A valine on one of the target's β-strands sits at the centre of this binding site, offering a small hydrophobic side chain to pack against and a backbone to hydrogen-bond with. It belongs to an AbrB/MazE/SpoVT family DNA-binding domain-containing protein from a Candidatus Bathyarchaeota archaeon, and the binder is a 123-residue nanobody. Every structure here is computed, and every outcome reflects a predicted interface score rather than a measured affinity.

Target sequence: MVNTMDGMTMTINVAKSFLGKNVNLHLKDGSVIVNVRVDKIQKDPSKREIFLKCIPYGQDSFISLPLKRVSWAKMLDINLIQVLDRKSN

Starting nanobody: QLQLVESGGGLVQPGGSLRLSCEASGFTSRFLVDGWYRQAPGKQRELVAFIDYRGNTEYADSVKGRFTISRDNAKNTVYLQMNSLRPEDTAIYYCAKQPNFIIGPNGDNYDYWGKGTPVTVSS

Predicted complex (target, then binder):
């Protein structure tokens, strides 16, 4: 599903707004990375490249994704955990 | 052994509705994403909608507000409710399942596909 502005790459400031959030990441090639938490934004100063470190839901390891590949993100419903976790109350 | 069977396609007039079903059988492993794709003659297969195992959904812009994906886990069935159908919705509709968190735009990385159900929207 593609809803990208022509050739736009997500900026670092927009990426920062997703830190700690669960998102679907829409990539420039039309791929979607589904339901990951954006854990860190890591800059490689030797290569001047920025990476998103993302944790797929249910895993304790991360994937590393160059920010230049990301077009936009859809924030997932933040209340979903509260609905699903009603027994922990 | 693992099978996906689509049903509910057919011939319908513009503005009409159809409900597609995708019944899964023989599945023993967990899948992260259920998707509906469609392919019109002479076109590449395109993603219409997907639902993840937590119930989060996304839709192609061309179908937003008209189509709804849903799932009944007790019946191992995924649905696509299609309202306000248009001639450009004419295609063969396929359901697919995968265990991975990455979806390709044409569905090349889905593990399991149904045989498809044709939908024709014509006056």

Numbering runs sequentially along each chain, with no antibody scheme, which makes that valine target Val34. In the starting model, binder Phe101 and Ile103 in CDR3 pair their backbones with target Val34 and Val32, respectively. Binder Val33 in CDR1, Phe50 in CDR2 and Ile103 gather around Val34, while other CDR2 residues reach target Asn24, His26, Asn35, Tyr57, Lys74 and Leu76. Each trial modifies the baseline, meaning the best design so far, and its replacements carry forward only if they improve on it.

The first trial, Val33Tyr/Phe101Arg/Ile103Tyr, gives a large predicted loss. Binder Val33 and Ile103 normally rest on target Val34, and the Phe101 ring lies against target Ile33, Pro56 and Ile63. The variant cannot be placed reliably on the target. Crowding around Val34 and a charge in a hydrophobic patch are both plausible causes.

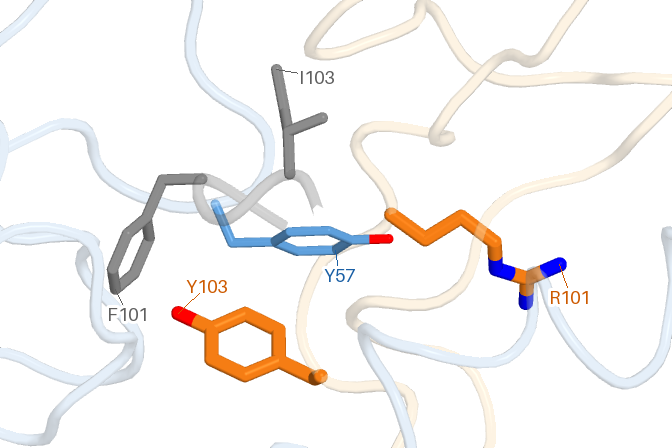
Phe101Arg and Ile103Tyr near target Tyr57, with the old binder laid onto the new pose, old side chains in gray, new ones in orange and target residues in blue. Only one of the repeated predictions is pictured each time, with dashes for its possible hydrogen bonds; only those that persist from model to model count as bonds in the text.

Asn56Leu is far inferior by the score. Binder Asn56 in CDR2 sits against target Leu76, so leucine might look like a natural partner, yet the model no longer settles on a binding mode. Because this replacement stands alone, it suggests that the asparagine's shape or polar amide matters more here than added hydrophobic surface.

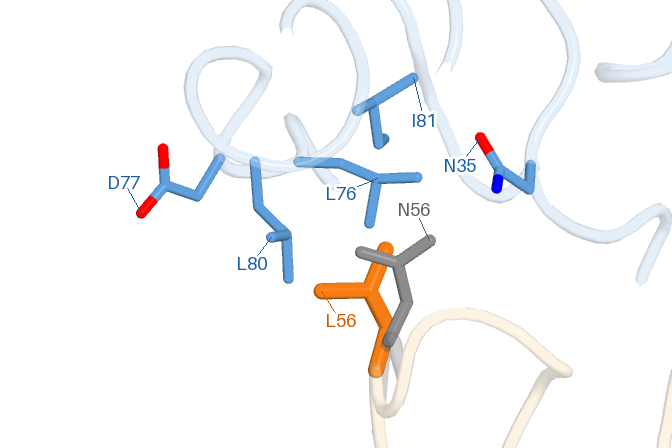
Asn56Leu beside target Asn35, Leu76, Asp77, Leu80 and Ile81.

Phe50Tyr/Arg54Lys also brings a large predicted loss. In the baseline, binder Phe50 covers target Val32 and Val34, and binder Arg54 leans on target Tyr57. Both replacements are conservative, but together they leave the docking uncertain. A hydroxyl may be awkward beside the valines, although the lysine's effect cannot be separated out.

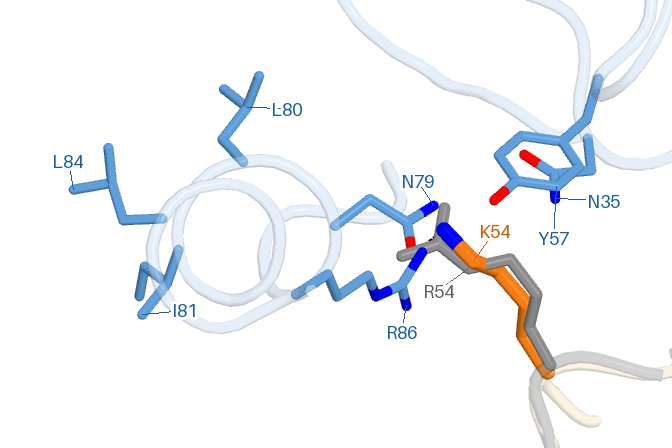
Arg54Lys with target residues including Asn35, Tyr57, Ile81 and Leu84.

With Phe50Thr/Asn56Ile, the design is far inferior by the score and has no dependable pose. Threonine removes the ring that covers target Val32 and Val34, while isoleucine puts another aliphatic side chain where the asparagine meets target Leu76. Either could be responsible.

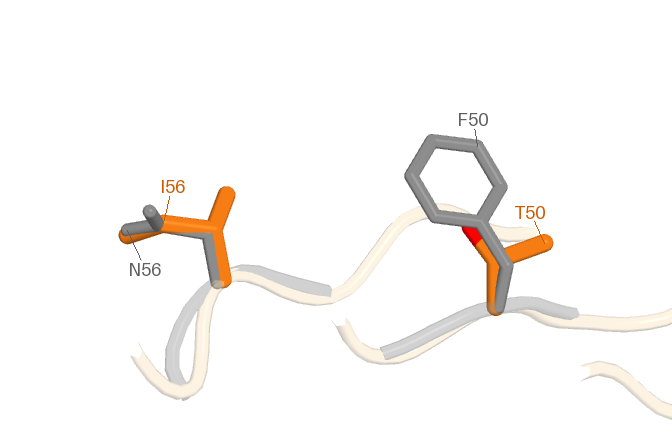
Phe50Thr and Asn56Ile, with the old binder laid onto the new pose.

Gly104Thr produces a predicted gain and becomes the baseline. Local contacts do not explain it, since this CDR3 position only grazes target Ser31 before and after. New hydrogen bonds appear elsewhere, at the target's N-terminus: the backbone of binder Tyr59 reaches target Asn3, and binder Asp61 reaches the backbone of target Val2 and Thr4. Threonine is less flexible than glycine and may steady the loop beside the paired strand.

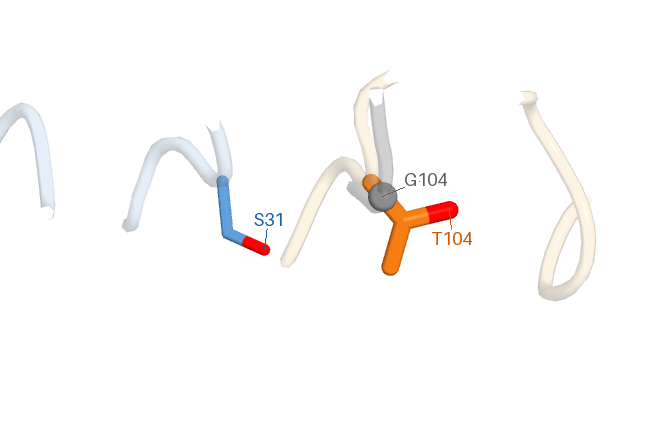
Gly104Thr next to target Ser31.

Thr57Gln/Phe101Trp/Ile102Ala, made on this new baseline, is a large predicted loss. Binder Gln57 keeps the backbone hydrogen bond to target Lys74, Trp101 keeps the phenylalanine's partners, and position 102 still only brushes target Val32 and Ile33. Elsewhere, binder Tyr53 gains a hydrogen bond to the backbone of target Tyr57, but binder Val33, Phe50 and Tyr59 let go of target Val34, Met1 and Asn3, respectively. The nanobody may sit less snugly, though these shifts hardly account for so large a drop.

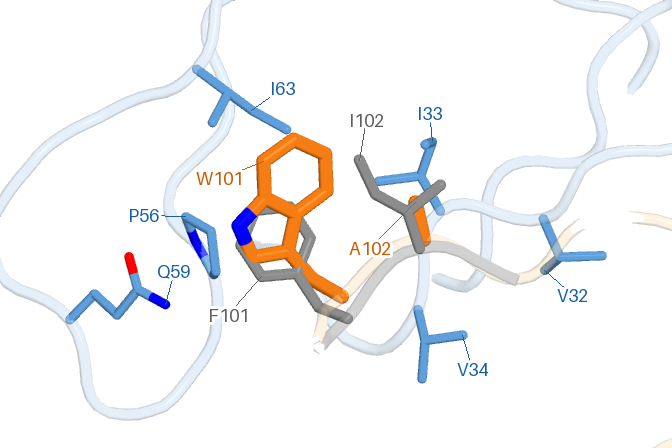
Phe101Trp and Ile102Ala with target Val32, Ile33, Val34, Pro56, Gln59 and Ile63.

The next trial, Tyr53Phe/Arg54Ile/Asn56Tyr, is far inferior by the score. In the baseline, binder Tyr53 and Arg54 both touch target Tyr57, the arginine also hydrogen-bonding to it, and binder Asn56 meets target Leu76. The variant makes this stretch of CDR2 much more hydrophobic and yields no trustworthy complex in which to trace new contacts.

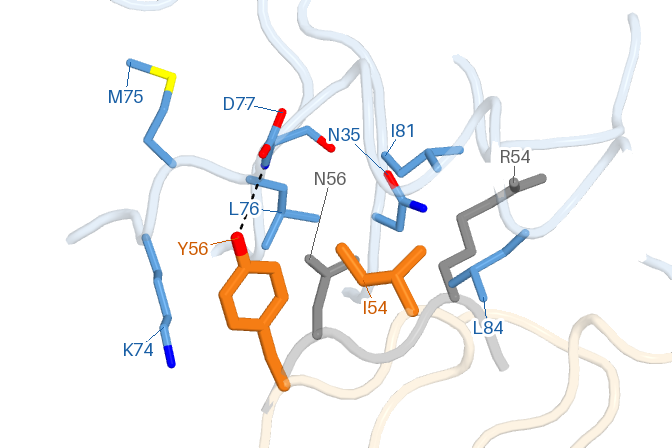
Arg54Ile and Asn56Tyr near target Asn35, Lys74, Leu76 and Ile81.

Arg54Ser leaves the score essentially level, so the baseline stays. The binder's arginine hydrogen-bonds to target Tyr57 and lies against it and Ile81. Serine still touches Tyr57 but hydrogen-bonds to target Asn35. Binder Asp52 picks up target Val34 and Asn35, while some packing on target Met1 and His26 disappears. The long, charged side chain appears dispensable.

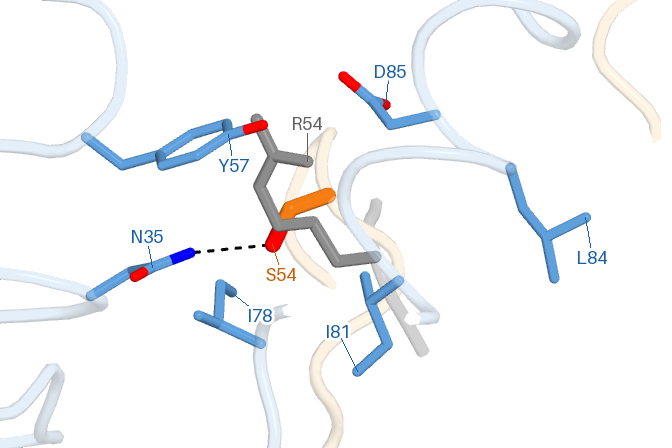
Arg54Ser among target Asn35, Tyr57, Ile81, Leu84 and Asp85.

Phe101Trp/Ile103Tyr results in a large predicted loss. Both CDR3 residues that pair with the target strand at Val32 and Val34 grow larger, and the binder's placement becomes unreliable. Backbone hydrogen bonds need the chains to approach closely, which bulkier side chains might prevent.

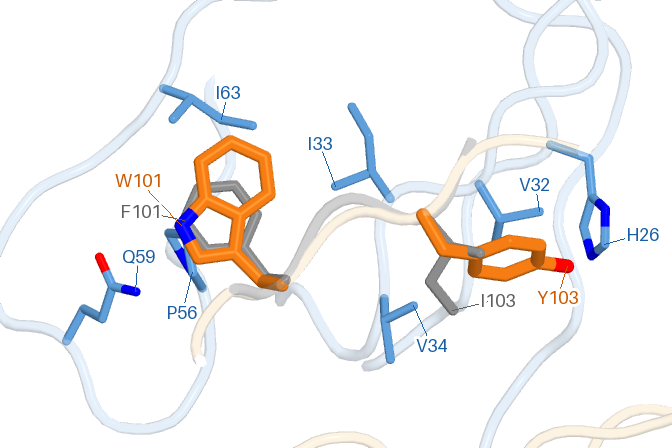
Phe101Trp and Ile103Tyr with target His26, Val32, Ile33, Val34, Pro56 and Ile63.

Arg30Asn/Tyr53Phe/Pro105Ser is inferior by the score. Binder Asn30 reaches target Asn89, where the arginine has no lasting partner, and Phe53 and Ser105 retain contact with target Tyr57 and Gly30. Binder Asp52 gains a hydrogen bond to target Asn35, but binder Val33 slips off target Val34. That lost packing, or a looser CDR3 without proline, may outweigh the additions.

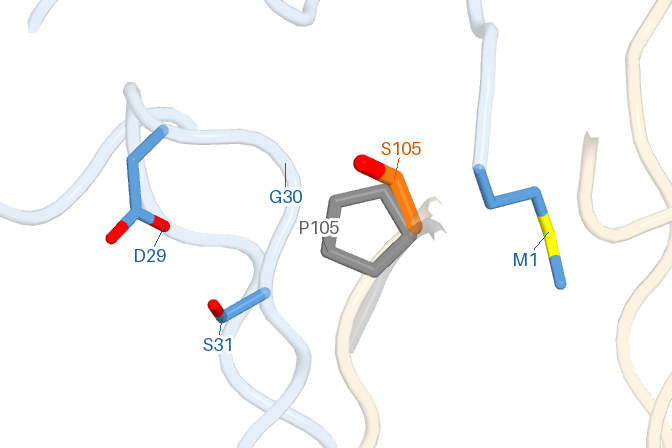
Pro105Ser beside target Met1, Asp29, Gly30 and Ser31.

For Arg30Asn/Phe50Leu, the outcome is a large predicted loss, with no convincing docked arrangement. Binder Arg30 has no steady contact to lose, whereas Phe50 spans target Met1, Val32 and Val34. Suspicion therefore falls on the leucine, which is hydrophobic but lacks the ring's broad face, although it is not tested alone.

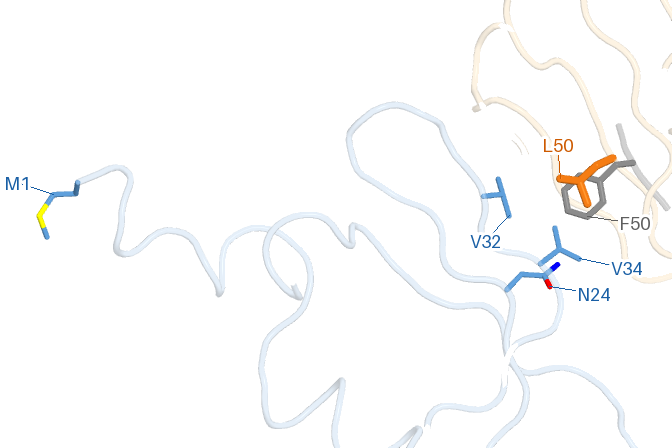
Phe50Leu with target Met1, Asn24, Val32 and Val34.

Gly55Thr/Pro105Met comes out far inferior by the score. Binder Gly55 has no regular target partner and Pro105 rests on target Gly30, while the variant's contacts are too uncertain to read. Glycine permits unusual backbone angles and proline restricts them, so altered loop shape is a reasonable guess for either replacement.

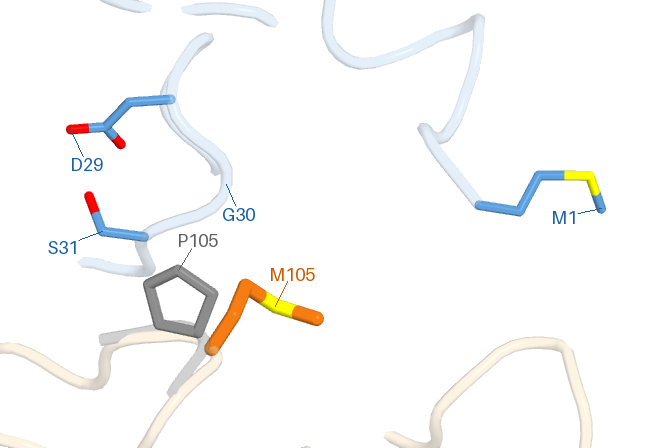
Pro105Met beside target Met1, Asp29, Gly30 and Ser31.

Arg30Asn/Val33Ile/Arg54Gly roughly ties with the baseline and is not kept. Binder Ile33 sits on target Val34 as the valine does, Asn30 finds no steady partner, and Gly54 gives up the arginine's contacts with target Tyr57 and Ile81. Hydrogen bonds to target Val2 and Asn3 also vanish. In possible compensation, binder Asp52 engages target Val34 and Asn35, and binder Tyr53 hydrogen-bonds to the backbone of target Tyr57.

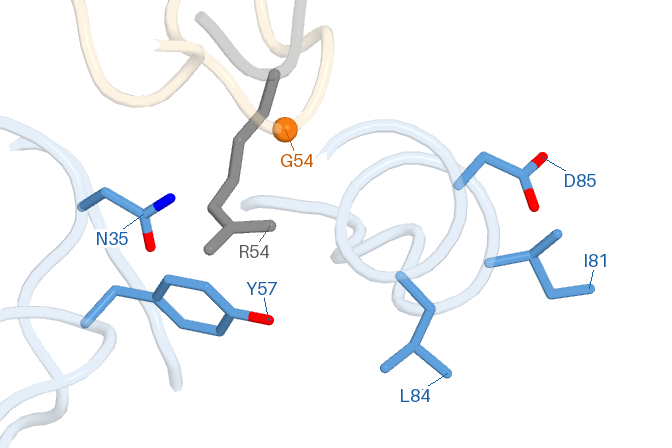
Arg54Gly near target Asn35, Tyr57, Ile81, Leu84 and Asp85.

Arg54Val makes no appreciable difference to the score, and the baseline holds. Valine loses the hydrogen bond to target Tyr57 but nestles against Tyr57, Ile81 and Leu84. Binder Asp52 gains its bond to target Asn35 as some contacts with the target's N-terminus go. The exchanges appear to balance.

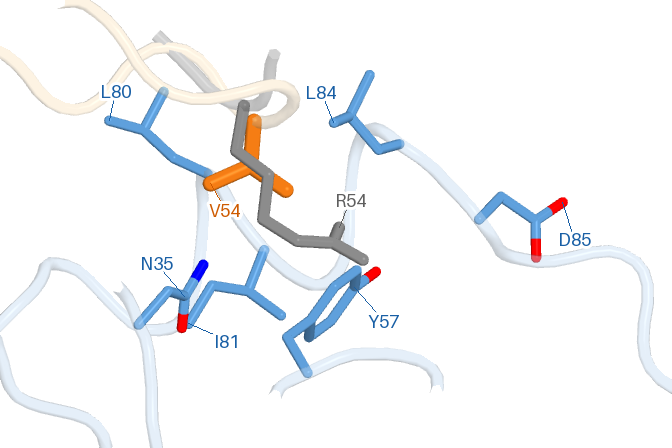
Arg54Val among target Asn35, Tyr57, Leu80, Ile81 and Leu84.

Arg54Trp/Phe101Leu/Pro105Lys registers a predicted loss. Binder Trp54 spreads across target Asn35, Tyr57, Ile81 and Leu84, and Lys105 stays on target Gly30. Binder Leu101 keeps its backbone bond and touches target Val34, but leaves the patch of Ile33, Pro56 and Ile63. Binder Val33 and Tyr53 also lose their packing. Extra contact at position 54 seemingly cannot make up for what is lost elsewhere.

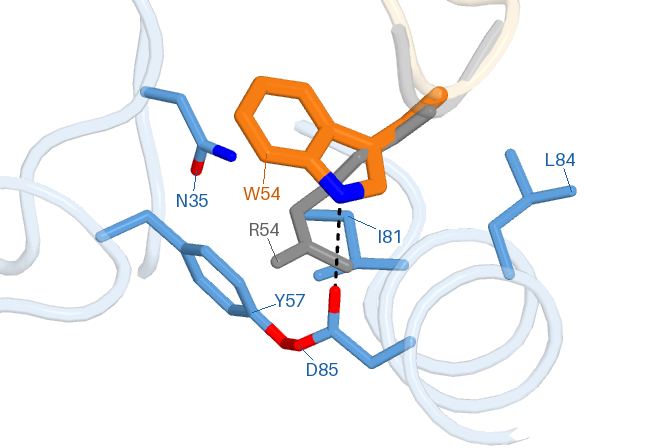
Arg54Trp with target Asn35, Tyr57, Ile81, Leu84 and Asp85.

Glu58Asp/Phe101Leu is far inferior by the score, and its position on the target is unresolved. Binder Glu58 normally hydrogen-bonds to target Asn24 and His26 while lying against Met1 and Lys74. Aspartate has the same charge but is one carbon shorter, so it may fall short of those partners. Losing the Phe101 ring probably contributes too.

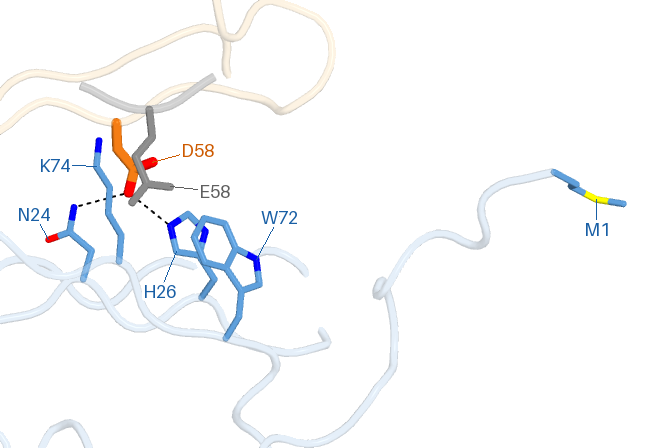
Glu58Asp near target Met1, Asn24, His26, Trp72 and Lys74.

Arg54Ala/Gln98Val earns a predicted gain, and both replacements join Gly104Thr in the baseline. Binder Ala54 leaves target Tyr57 but still touches Ile81, while position 98 in CDR3 has no steady target contact in either form. Binder Asp52 gains a hydrogen bond to target Asn35, and contacts with target Met1 and Asn3 are lost. Similar shifts accompany the level trials, so they do not explain this result. Val98 might support the loop from within, but its effect is not isolated.

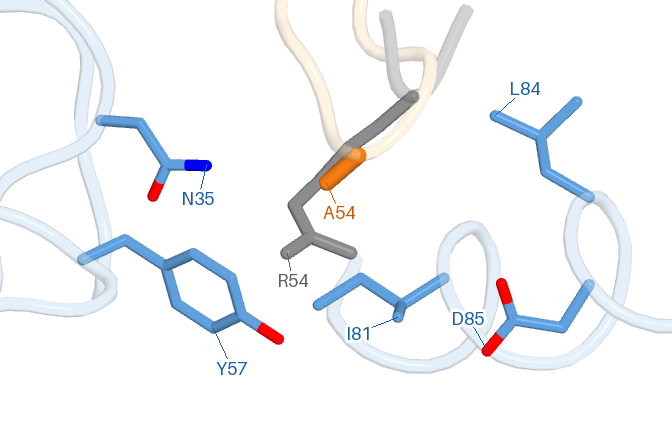
Arg54Ala beside target Asn35, Tyr57, Ile81, Leu84 and Asp85.

Phe31Arg/Phe50Asn/Asn56Tyr leads to a large predicted loss. In the baseline, binder Phe31 rests on target Gly58, Phe50 on target Val32 and Val34, and Asn56 on target Leu76. With both rings exchanged for polar side chains and the asparagine enlarged, no credible binding mode emerges. That agrees with the earlier losses involving positions 50 and 56.

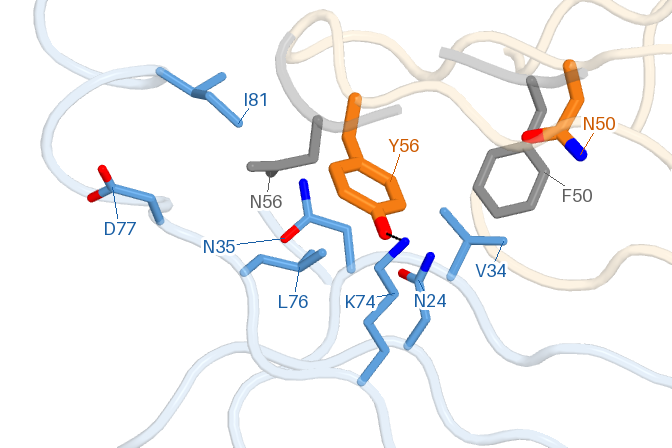
Asn56Tyr and Phe50Asn with target Asn24, Val34, Asn35, Lys74 and Leu76.

Val33Ile/Tyr53Ser/Asp108Ser is superior by the score and is carried forward. Binder Ile33 keeps the contact with target Val34, Ser53 only skims the target Tyr57 that the tyrosine lies against, and position 108 has no steady partner before or after. Binder Ala54 also parts from target Ile81. Isoleucine might fill the space beside Val34 more fully, but it also appears in a level trial, and the contacts offer no clear explanation.

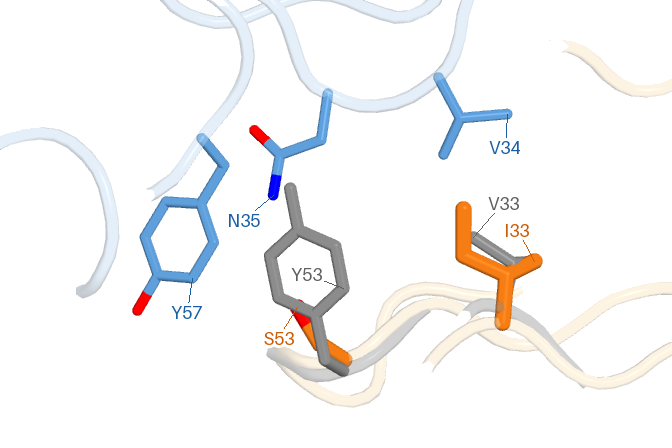
Tyr53Ser and Val33Ile near target Val34, Asn35 and Tyr57.

The best design overall is therefore Val33Ile/Tyr53Ser/Arg54Ala/Gln98Val/Gly104Thr/Asp108Ser. It is far superior to the start by the score, and its interface is predicted with moderate confidence.

Final nanobody: QLQLVESGGGLVQPGGSLRLSCEASGFTSRFLIDGWYRQAPGKQRELVAFIDSAGNTEYADSVKGRFTISRDNAKNTVYLQMNSLRPEDTAIYYCAKVPNFIITPNGSNYDYWGKGTPVTVSS

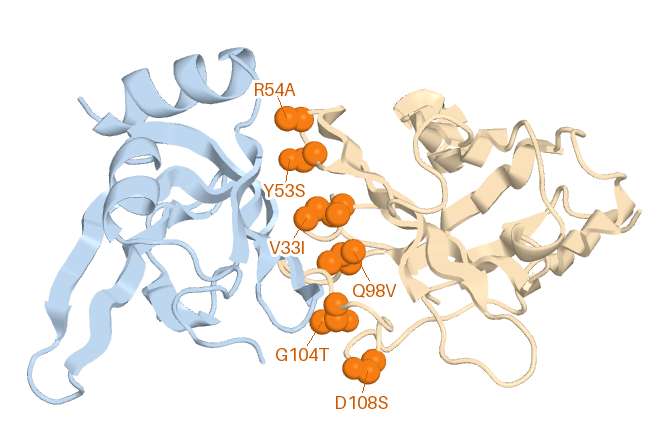
The whole final complex, with the target in pale blue, the binder in pale orange and side chains that differ from the start as orange spheres.

The predictions favor a binder that pairs CDR3 with the target strand and surrounds Val34 with closely fitted hydrophobic side chains. Binder Phe101 and Ile103 supply the backbone hydrogen bonds, and the Phe101 ring covers target Ile33, Pro56 and Ile63. Binder Phe50 lies over target Val32 and Val34, supported by valine or isoleucine at position 33. Around this core, the favored design keeps binder Asn56 against target Leu76, the Thr57 backbone bonded to target Lys74, Glu58 reaching target Asn24 and His26, and Pro105 on target Gly30.

The models leave more freedom at the margins. Binder position 54 accepts serine, glycine, valine or alanine, and threonine is preferred to glycine at 104, the only gain traced to a single replacement. Ala54 with Val98, and Ile33 with Ser53 and Ser108, are supported only as groups.

The clearest thing to avoid is leucine at binder position 56, which causes a large predicted loss on its own. Every combination that replaces Phe50, Asn56, Glu58, Phe101, Ile103 or Pro105 also loses, even when the chemistry looks conservative, though the blame there cannot be divided. At those positions, the predictions favor preserving the size and shape of the side chain as well as its polarity.